Student: A phenylalanine sits on an edge strand of my target, the roadblock-type dynein light chain from Cryptococcus neoformans var. grubii.

The target sequence is: MQSAPEVETTLARLSTYRNIRGVMVLTRTRHTADTSNTSDTAVLQTTGTVFEGDGGKRYASAVESIVGGVTKALKECDESDEPKFMRIRTKKHELIITPDDKYVLVVLQDPGQ

The starting 78-residue minibinder is: VDLDDDELEIDVYSGPKDDDDEDFRPYRLRAYYVRSEGRWRFDVRRSDGSRYSKRSLSREDLAIMKILRELLRQYRAQ

Predicted starting complex, target first:
Amino acid sequence: MQSAPEVETTLARLSTYRNIRGVMVLTRTRHTADTSNTSDTAVLQTTGTVFEGDGGKRYASAVESIVGGVTKALKECDESDEPKFMRIRTKKHELIITPDDKYVLVVLQDPGQ
Amino acid sequence: VDLDDDELEIDVYSGPKDDDDEDFRPYRLRAYYVRSEGRWRFDVRRSDGSRYSKRSLSREDLAIMKILRELLRQYRAQ
């Protein structure tokens, strides 16, 4: 299924940032069946080679786990609180994550932007 | 493995579920991957900084966030 033209235009705007290596769009409702092992959990769209193939799937799994844990941790402090924007710092890259009810957007950047 | 580190520093900007304002609450977390459990564990710390999250986000991060919010609106409309 091809994404809408305005989505492609907006994704292209992110690509103008030289330190952005890739963007990944995830769906959050993939696990309700708990029997899916592939496309139901997964990646709706990617840009950049970093998220292609199995790399994208592994990042998606890790991101889903982290968002869930962060959400739980925040709710322990304040039940009404939700993560709106996240930055994860690793030794090689940084991740920007923007979750909502249905989707999780992930951006991978070079460190030290 | 997708993330190279067993230990991560995470800056989180949070707010109410139904509020799209840019008045975010900053948190700093550490996440530890526990290989024997196959999962991440989280250590939450509150930031001692300002409650006005706009001041803790760079101008570039704010621009990226606005683009990402636009993307979310576009996907929701599909």

Tutor: That phenylalanine is Phe85. The binder pairs its first strand with that edge and lays a helix alongside. All structures and binding effects here are predictions, not experimental findings. Three-letter names mean target residues; mutations and bare positions belong to the binder. The parent is the best design so far.

Student: Loop positions 16 and 17 contact Lys84 and Glu82, and strand position 25 salt-bridges Asp78 and Asp81. Do P16Y, K17H and R25N leave binding better or worse?

Tutor: Neither; predicted binding is about equal, so the parent stays. Tyrosine reaches Ser80, histidine hydrogen-bonds to Glu82 and Asp101, and asparagine to Asp81. The salt bridges may be dispensable.

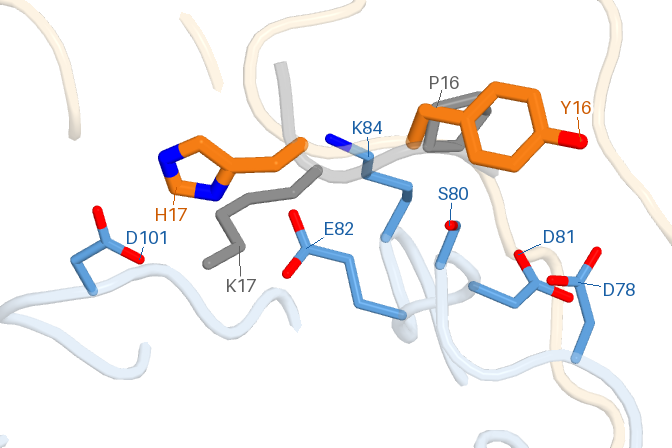
K17H and P16Y near Ser80, Glu82, Lys84 and Asp101, with old side chains gray, new ones orange and target residues blue. Only one of the repeated predictions is pictured each time, with dashes for its possible hydrogen bonds; the text follows the consensus of the predictions, so the two can differ.

Student: Position 2 rests on Tyr59, glycine 15 bonds to Asp81 and Glu82, and helix position 63 grazes Tyr17. Are D2S, G15S and A63P favourable?

Tutor: They look neutral in the model and are dropped. Serine 2 reaches Thr90 and His93, and serine 15 adds a hydrogen bond to Lys84, without evident benefit.

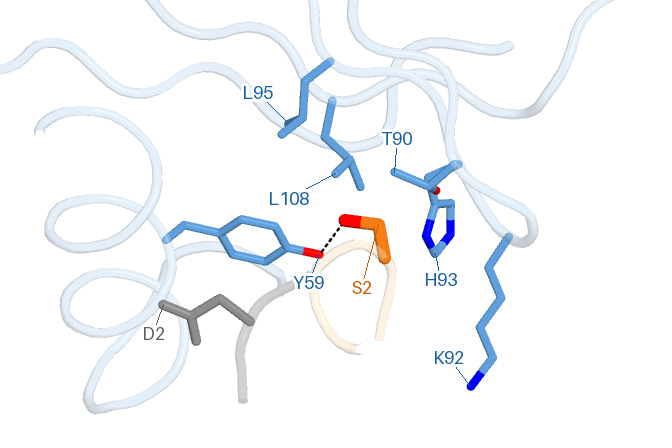
D2S near Tyr59, Thr90 and His93, with the old binder laid onto the new pose.

Student: Position 9 pairs with Arg89's backbone, 61 contacts Phe85 and Arg87, and 75 lies against Val7, Val25 and Tyr103, hydrogen-bonding to Gln45. How's binding affected by E9Q, D61E and Y75W?

Tutor: Negatively, the model predicts. The pairing at 9 fades, glutamate leaves Phe85, and tryptophan retains only Val25 and Gln45, without hydrogen bonds. It may fit the tyrosine's pocket poorly.

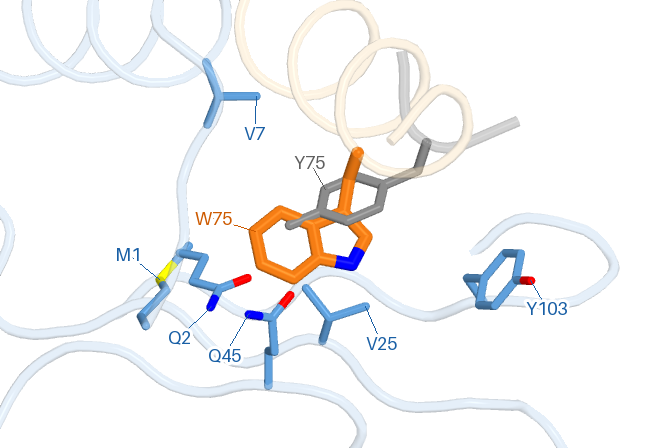
Y75W among Val7, Val25, Gln45 and Tyr103.

Student: Position 19's backbone bonds to Lys84; on the helix, 60 meets Tyr17, and 67 meets Arg13 and Leu14. Better or worse with D19F, E60Q and I67P?

Tutor: Predicted worse. Phenylalanine merely leans on Lys84, and the Tyr17 and Arg13 contacts go. Proline, lacking an amide hydrogen, could also distort the helix.

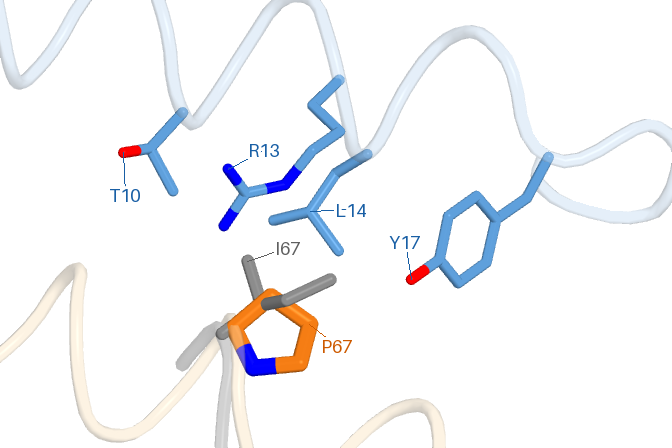
I67P beside Arg13, Leu14 and Tyr17.

Student: In the loops, 4 salt-bridges Lys92, 24 covers Lys84, and 46 skims Cys77. Are D4G, F24H and R46M favourable?

Tutor: Unfavourable, as computed. Glycine and methionine make no lasting contact, and histidine hardly reaches Lys84. A larger, greasier ring may suit that lysine's hydrocarbon stem.

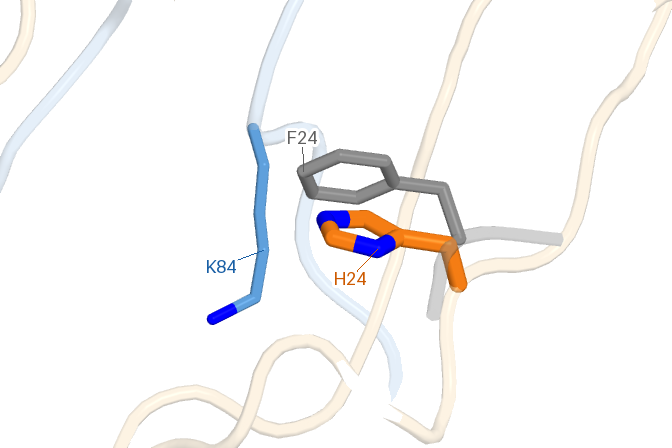
F24H beside Lys84.

Student: Loop positions 3, 5 and 57 touch Ala62, Lys91 and Phe85 respectively. What do L3A, D5E and L57A do to binding?

Tutor: They are expected to weaken it. Glutamate keeps Lys91, but both alanines lose contact, probably being too short to cover these nonpolar surfaces.

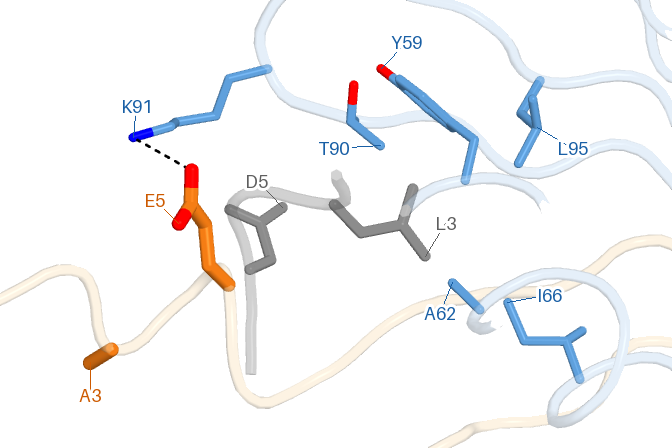
D5E and L3A near Ala62 and Lys91.

Student: Strand position 13 and helix position 61 flank Phe85, while 42 covers Ile66, Gly69 and Val70. Better or worse with Y13Q, F42L and D61W?

Tutor: Far worse, by prediction. Glutamine keeps the strand pairing but offers Phe85 no ring, leucine loses Ile66, and tryptophan reaches Ile96 while forfeiting the Arg87 salt bridge. Each could contribute.

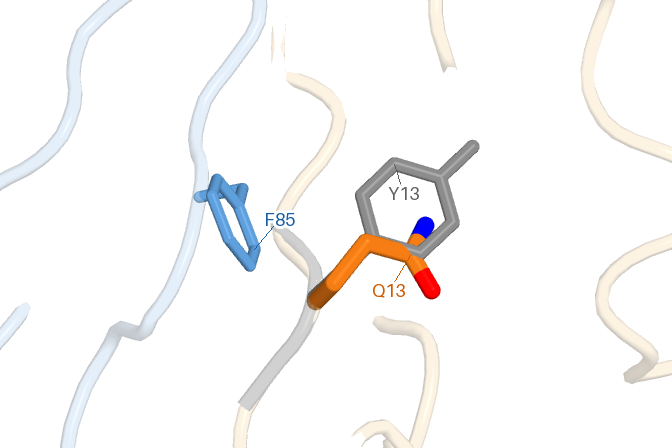
Y13Q against Phe85.

Student: Position 8 lies on Ile88, glycine 15 bonds to Asp81 and Glu82, and 57 touches Phe85. Are L8K, G15N and L57Y favourable?

Tutor: Unfavourable in the model. Asparagine adds bonds to Lys84, but lysine largely leaves Ile88 and tyrosine swaps Phe85 for Arg87. Lost hydrophobic packing is a plausible cause.

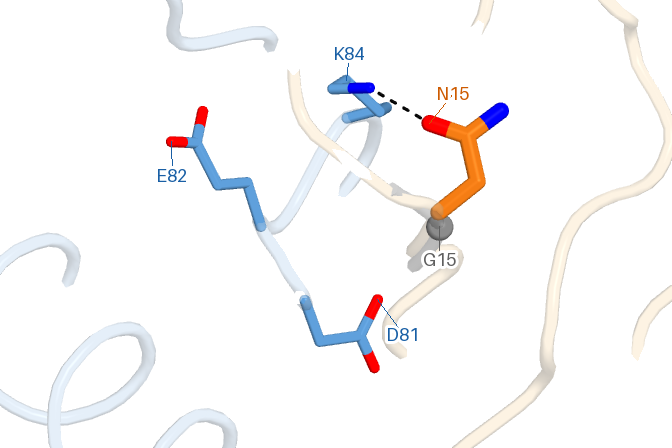
G15N near Asp81, Glu82 and Lys84.

Student: Position 14 hydrogen-bonds to Asp81, 24 covers Lys84, and 42 spans Ile66 to Val70. How's binding affected by S14T, F24I and F42L?

Tutor: Negatively, in the prediction. Threonine trades its bond for packing against Leu74, Asp81 and Glu82, isoleucine misses Lys84, and leucine again loses Ile66. The rings may supply necessary reach.

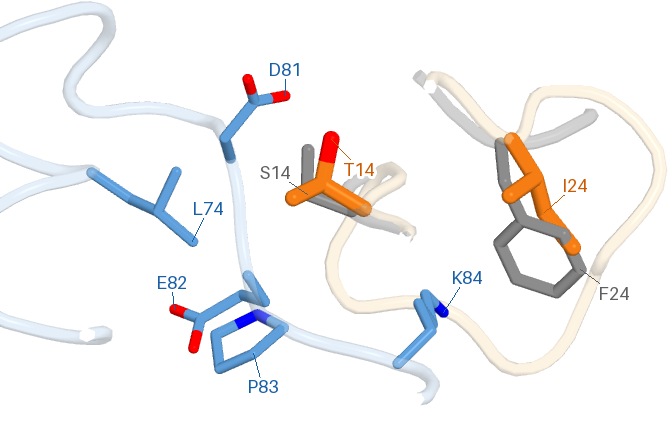
S14T and F24I near Leu74, Asp81, Glu82 and Lys84.

Student: Position 9 pairs with Arg89, 25 salt-bridges Asp78 and Asp81, and 63 grazes Tyr17. Better or worse with E9D, R25T and A63G?

Tutor: Predicted better, so this becomes the parent. Aspartate keeps the pairing, threonine gives up the salt bridges, and glycine still grazes Tyr17. Binder positions 27 and 44 now pack against Cys77, which may help, though the contacts offer no clear explanation.

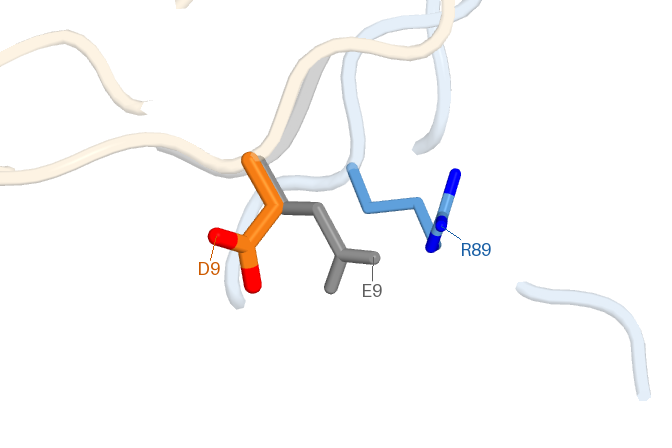
E9D beside Arg89.

Student: Now 4 has no lasting contact, 14 bonds to Asp81, and 17 contacts Glu82, Lys84 and Asp101. Are D4E, S14A and K17R favourable?

Tutor: They look neutral computationally and aren't kept. Glutamate salt-bridges Lys92, arginine bridges Glu82 and Asp101, and alanine rests on Asp81. Exposed salt bridges often add little, since water competes for the charges.

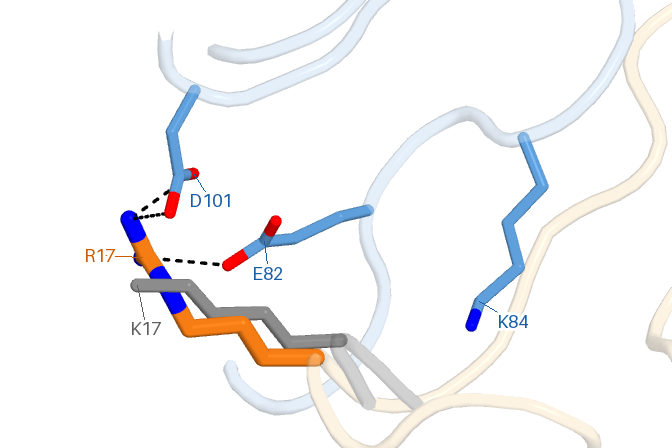
K17R near Glu82, Lys84 and Asp101.

Student: Position 20 has no steady partner, 67 covers Arg13, Leu14 and Tyr17, and 75 occupies the pocket by Gln45. What do D20P, I67V and Y75L do to binding?

Tutor: They lower predicted affinity. Proline stays unengaged, valine keeps only Leu14, and leucine loses Leu44 and the Gln45 hydrogen bond. The smaller side chains probably underfill this surface.

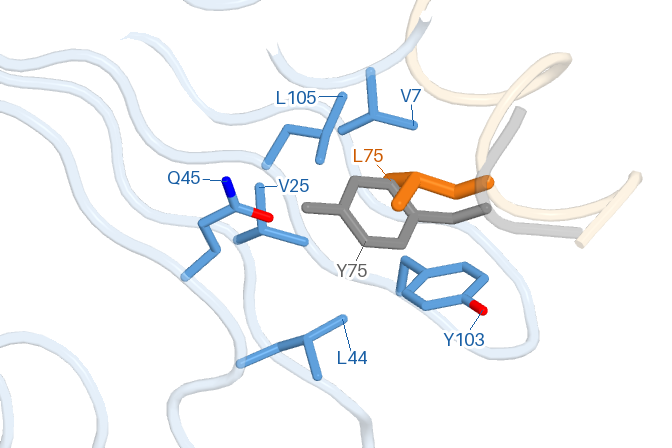
Y75L among Val7, Val25, Leu44, Gln45 and Tyr103.

Student: Position 27 touches Leu74 and Cys77 and bonds to Asp81, 29 touches Val70, and 71 meets Thr10, Leu11 and Leu105. Better or worse with Y27F, L29F and L71Y?

Tutor: Worse, as modelled. Phenylalanine 27 keeps only Leu74. The new ring at 29 adds Ala73 and Leu74, while tyrosine 71 gains Val7 and Gln45 but loses Leu11. The missing hydroxyl at 27, or crowding, could be responsible.

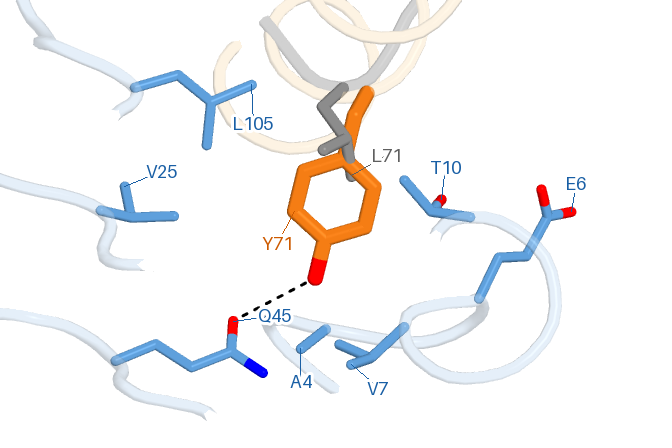
L71Y near Val7, Thr10, Gln45 and Leu105.

Student: Position 5 touches Lys91, 74 lies on Glu6 and Val7 and hydrogen-bonds to Thr10, and 76 salt-bridges Asp100. Are D5K, Q74V and R76I favourable?

Tutor: Predicted unfavourable. Lysine withdraws from the like-charged Lys91, valine loses the Thr10 bond, and isoleucine trades Asp100 for Tyr103. The helix end may need its polar partners.

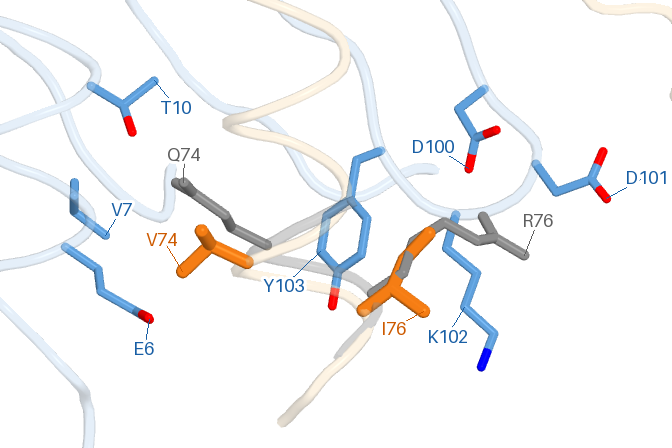
Q74V and R76I near Glu6, Val7, Thr10, Asp100 and Tyr103.

Student: Position 14 bonds to Asp81, 26 has no steady partner, and helix position 65 touches Phe85. How's binding affected by S14A, P26Y and M65F?

Tutor: Positively, the model says, and all three enter the parent. Alanine rests on Asp81, tyrosine stays unengaged, and phenylalanine spans Lys84, Phe85 and Thr98. That broader packing is a likely contributor, though no variant isolates it.

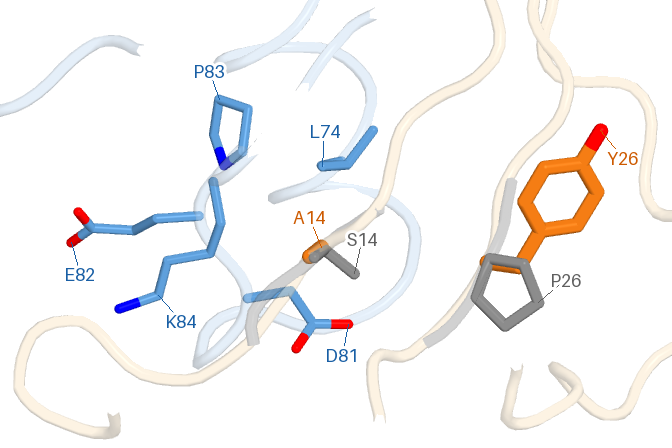
S14A and P26Y, with Leu74, Asp81, Glu82 and Lys84 shown.

Student: Position 9 pairs with Arg89, 13 lies on Phe85, and 65 spans Lys84, Phe85 and Thr98. Better or worse with D9R, Y13I and F65Y?

Tutor: Computed to be worse. Their contacts persist, but arginine brings positive charge next to Arg89. Repulsion, losing the ring at 13, or burying a hydroxyl at 65 might explain it.

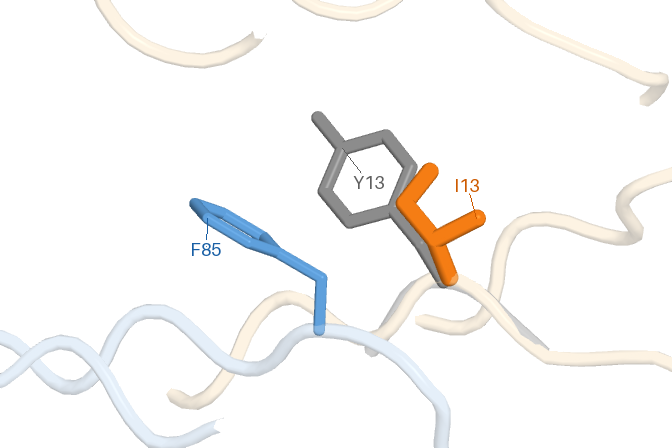
Y13I against Phe85.

Student: Position 2 skims Tyr59 and Thr90, 13 lies on Phe85, and 19 bonds to Lys84. Are D2K, Y13F and D19A favourable?

Tutor: Neither way; predicted binding holds and the parent stays. Lysine skims Tyr59, phenylalanine keeps Phe85, and alanine keeps the backbone bond. The hydroxyl at 13 seems optional.

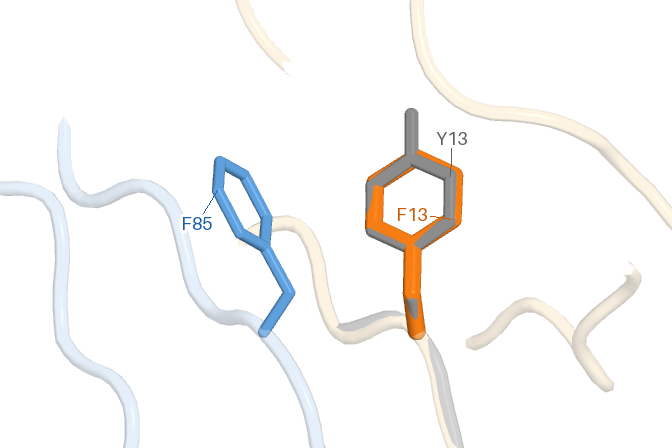
Y13F against Phe85.

Student: Position 24 covers Lys84, arginine 28 sits near Arg89, and 74 bonds to Thr10. How's binding affected by F24Y, R28M and Q74R?

Tutor: It isn't, really, in the model, so they are dropped. Tyrosine and arginine preserve the old contacts, apparently as adequate substitutes. Methionine removes a like-charge pairing without visible reward.

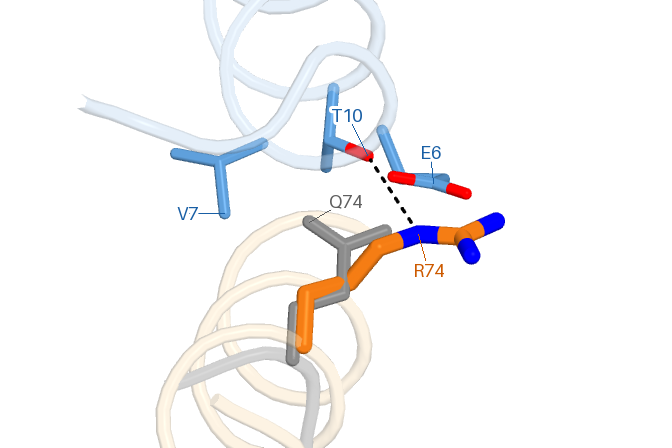
Q74R beside Glu6, Val7 and Thr10.

Student: Position 8 touches Ile88 and Thr90, 13 lies on Phe85, and 74 meets Glu6, Val7 and Thr10. Better or worse with L8W, Y13W and Q74T?

Tutor: Predicted worse. Tryptophan 8 adds Ile66 and tryptophan 13 keeps Phe85, but threonine retains only Val7. Like valine, it may be too short to bond with Thr10.

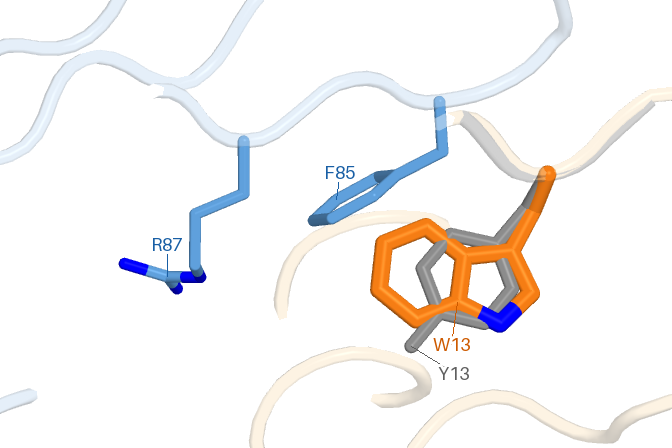
Y13W near Phe85 and Arg87.

Student: Which design comes out best, and what does this target want?

Tutor: The best carries E9D, S14A, R25T, P26Y, A63G and M65F, with a confidently modelled interface and better predicted binding than the start.

Its sequence is: VDLDDDELDIDVYAGPKDDDDEDFTYYRLRAYYVRSEGRWRFDVRRSDGSRYSKRSLSREDLGIFKILRELLRQYRAQ

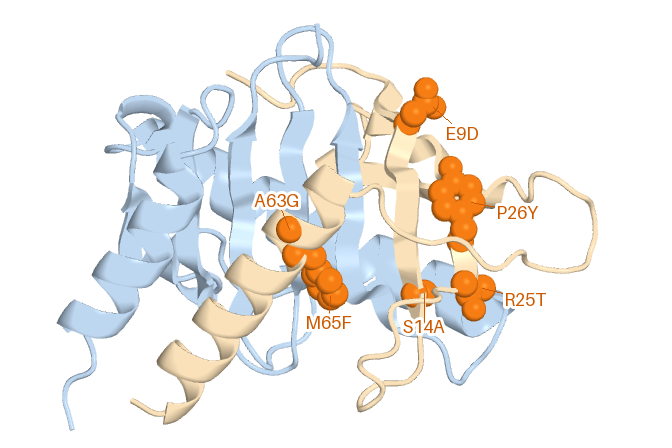
The final complex, target pale blue and binder pale orange, with side chains that differ from the start as orange spheres.

Tutor: The predictions favor a strand, binder positions 9 to 15, paired along the edge from Arg89 to Glu82. Around Phe85 they favor tyrosine or phenylalanine at 13, leucine at 57, aspartate at 61 and phenylalanine at 65. Elsewhere they favor leucine 8 on Ile88, a six-membered ring at 24 over Lys84, tyrosine 27 by Asp81 and phenylalanine 42 over Ile66. The helix does best with isoleucine 67, leucine 71, a long hydrogen-bonding side chain at 74 and tyrosine 75.

They disfavor shrinking those hydrophobic contacts, tryptophan at the positions tried, proline at 67 and positive charge at 9, while extra polar contacts from loops bring little. Because mutations came in threes, each single-position preference remains an inference.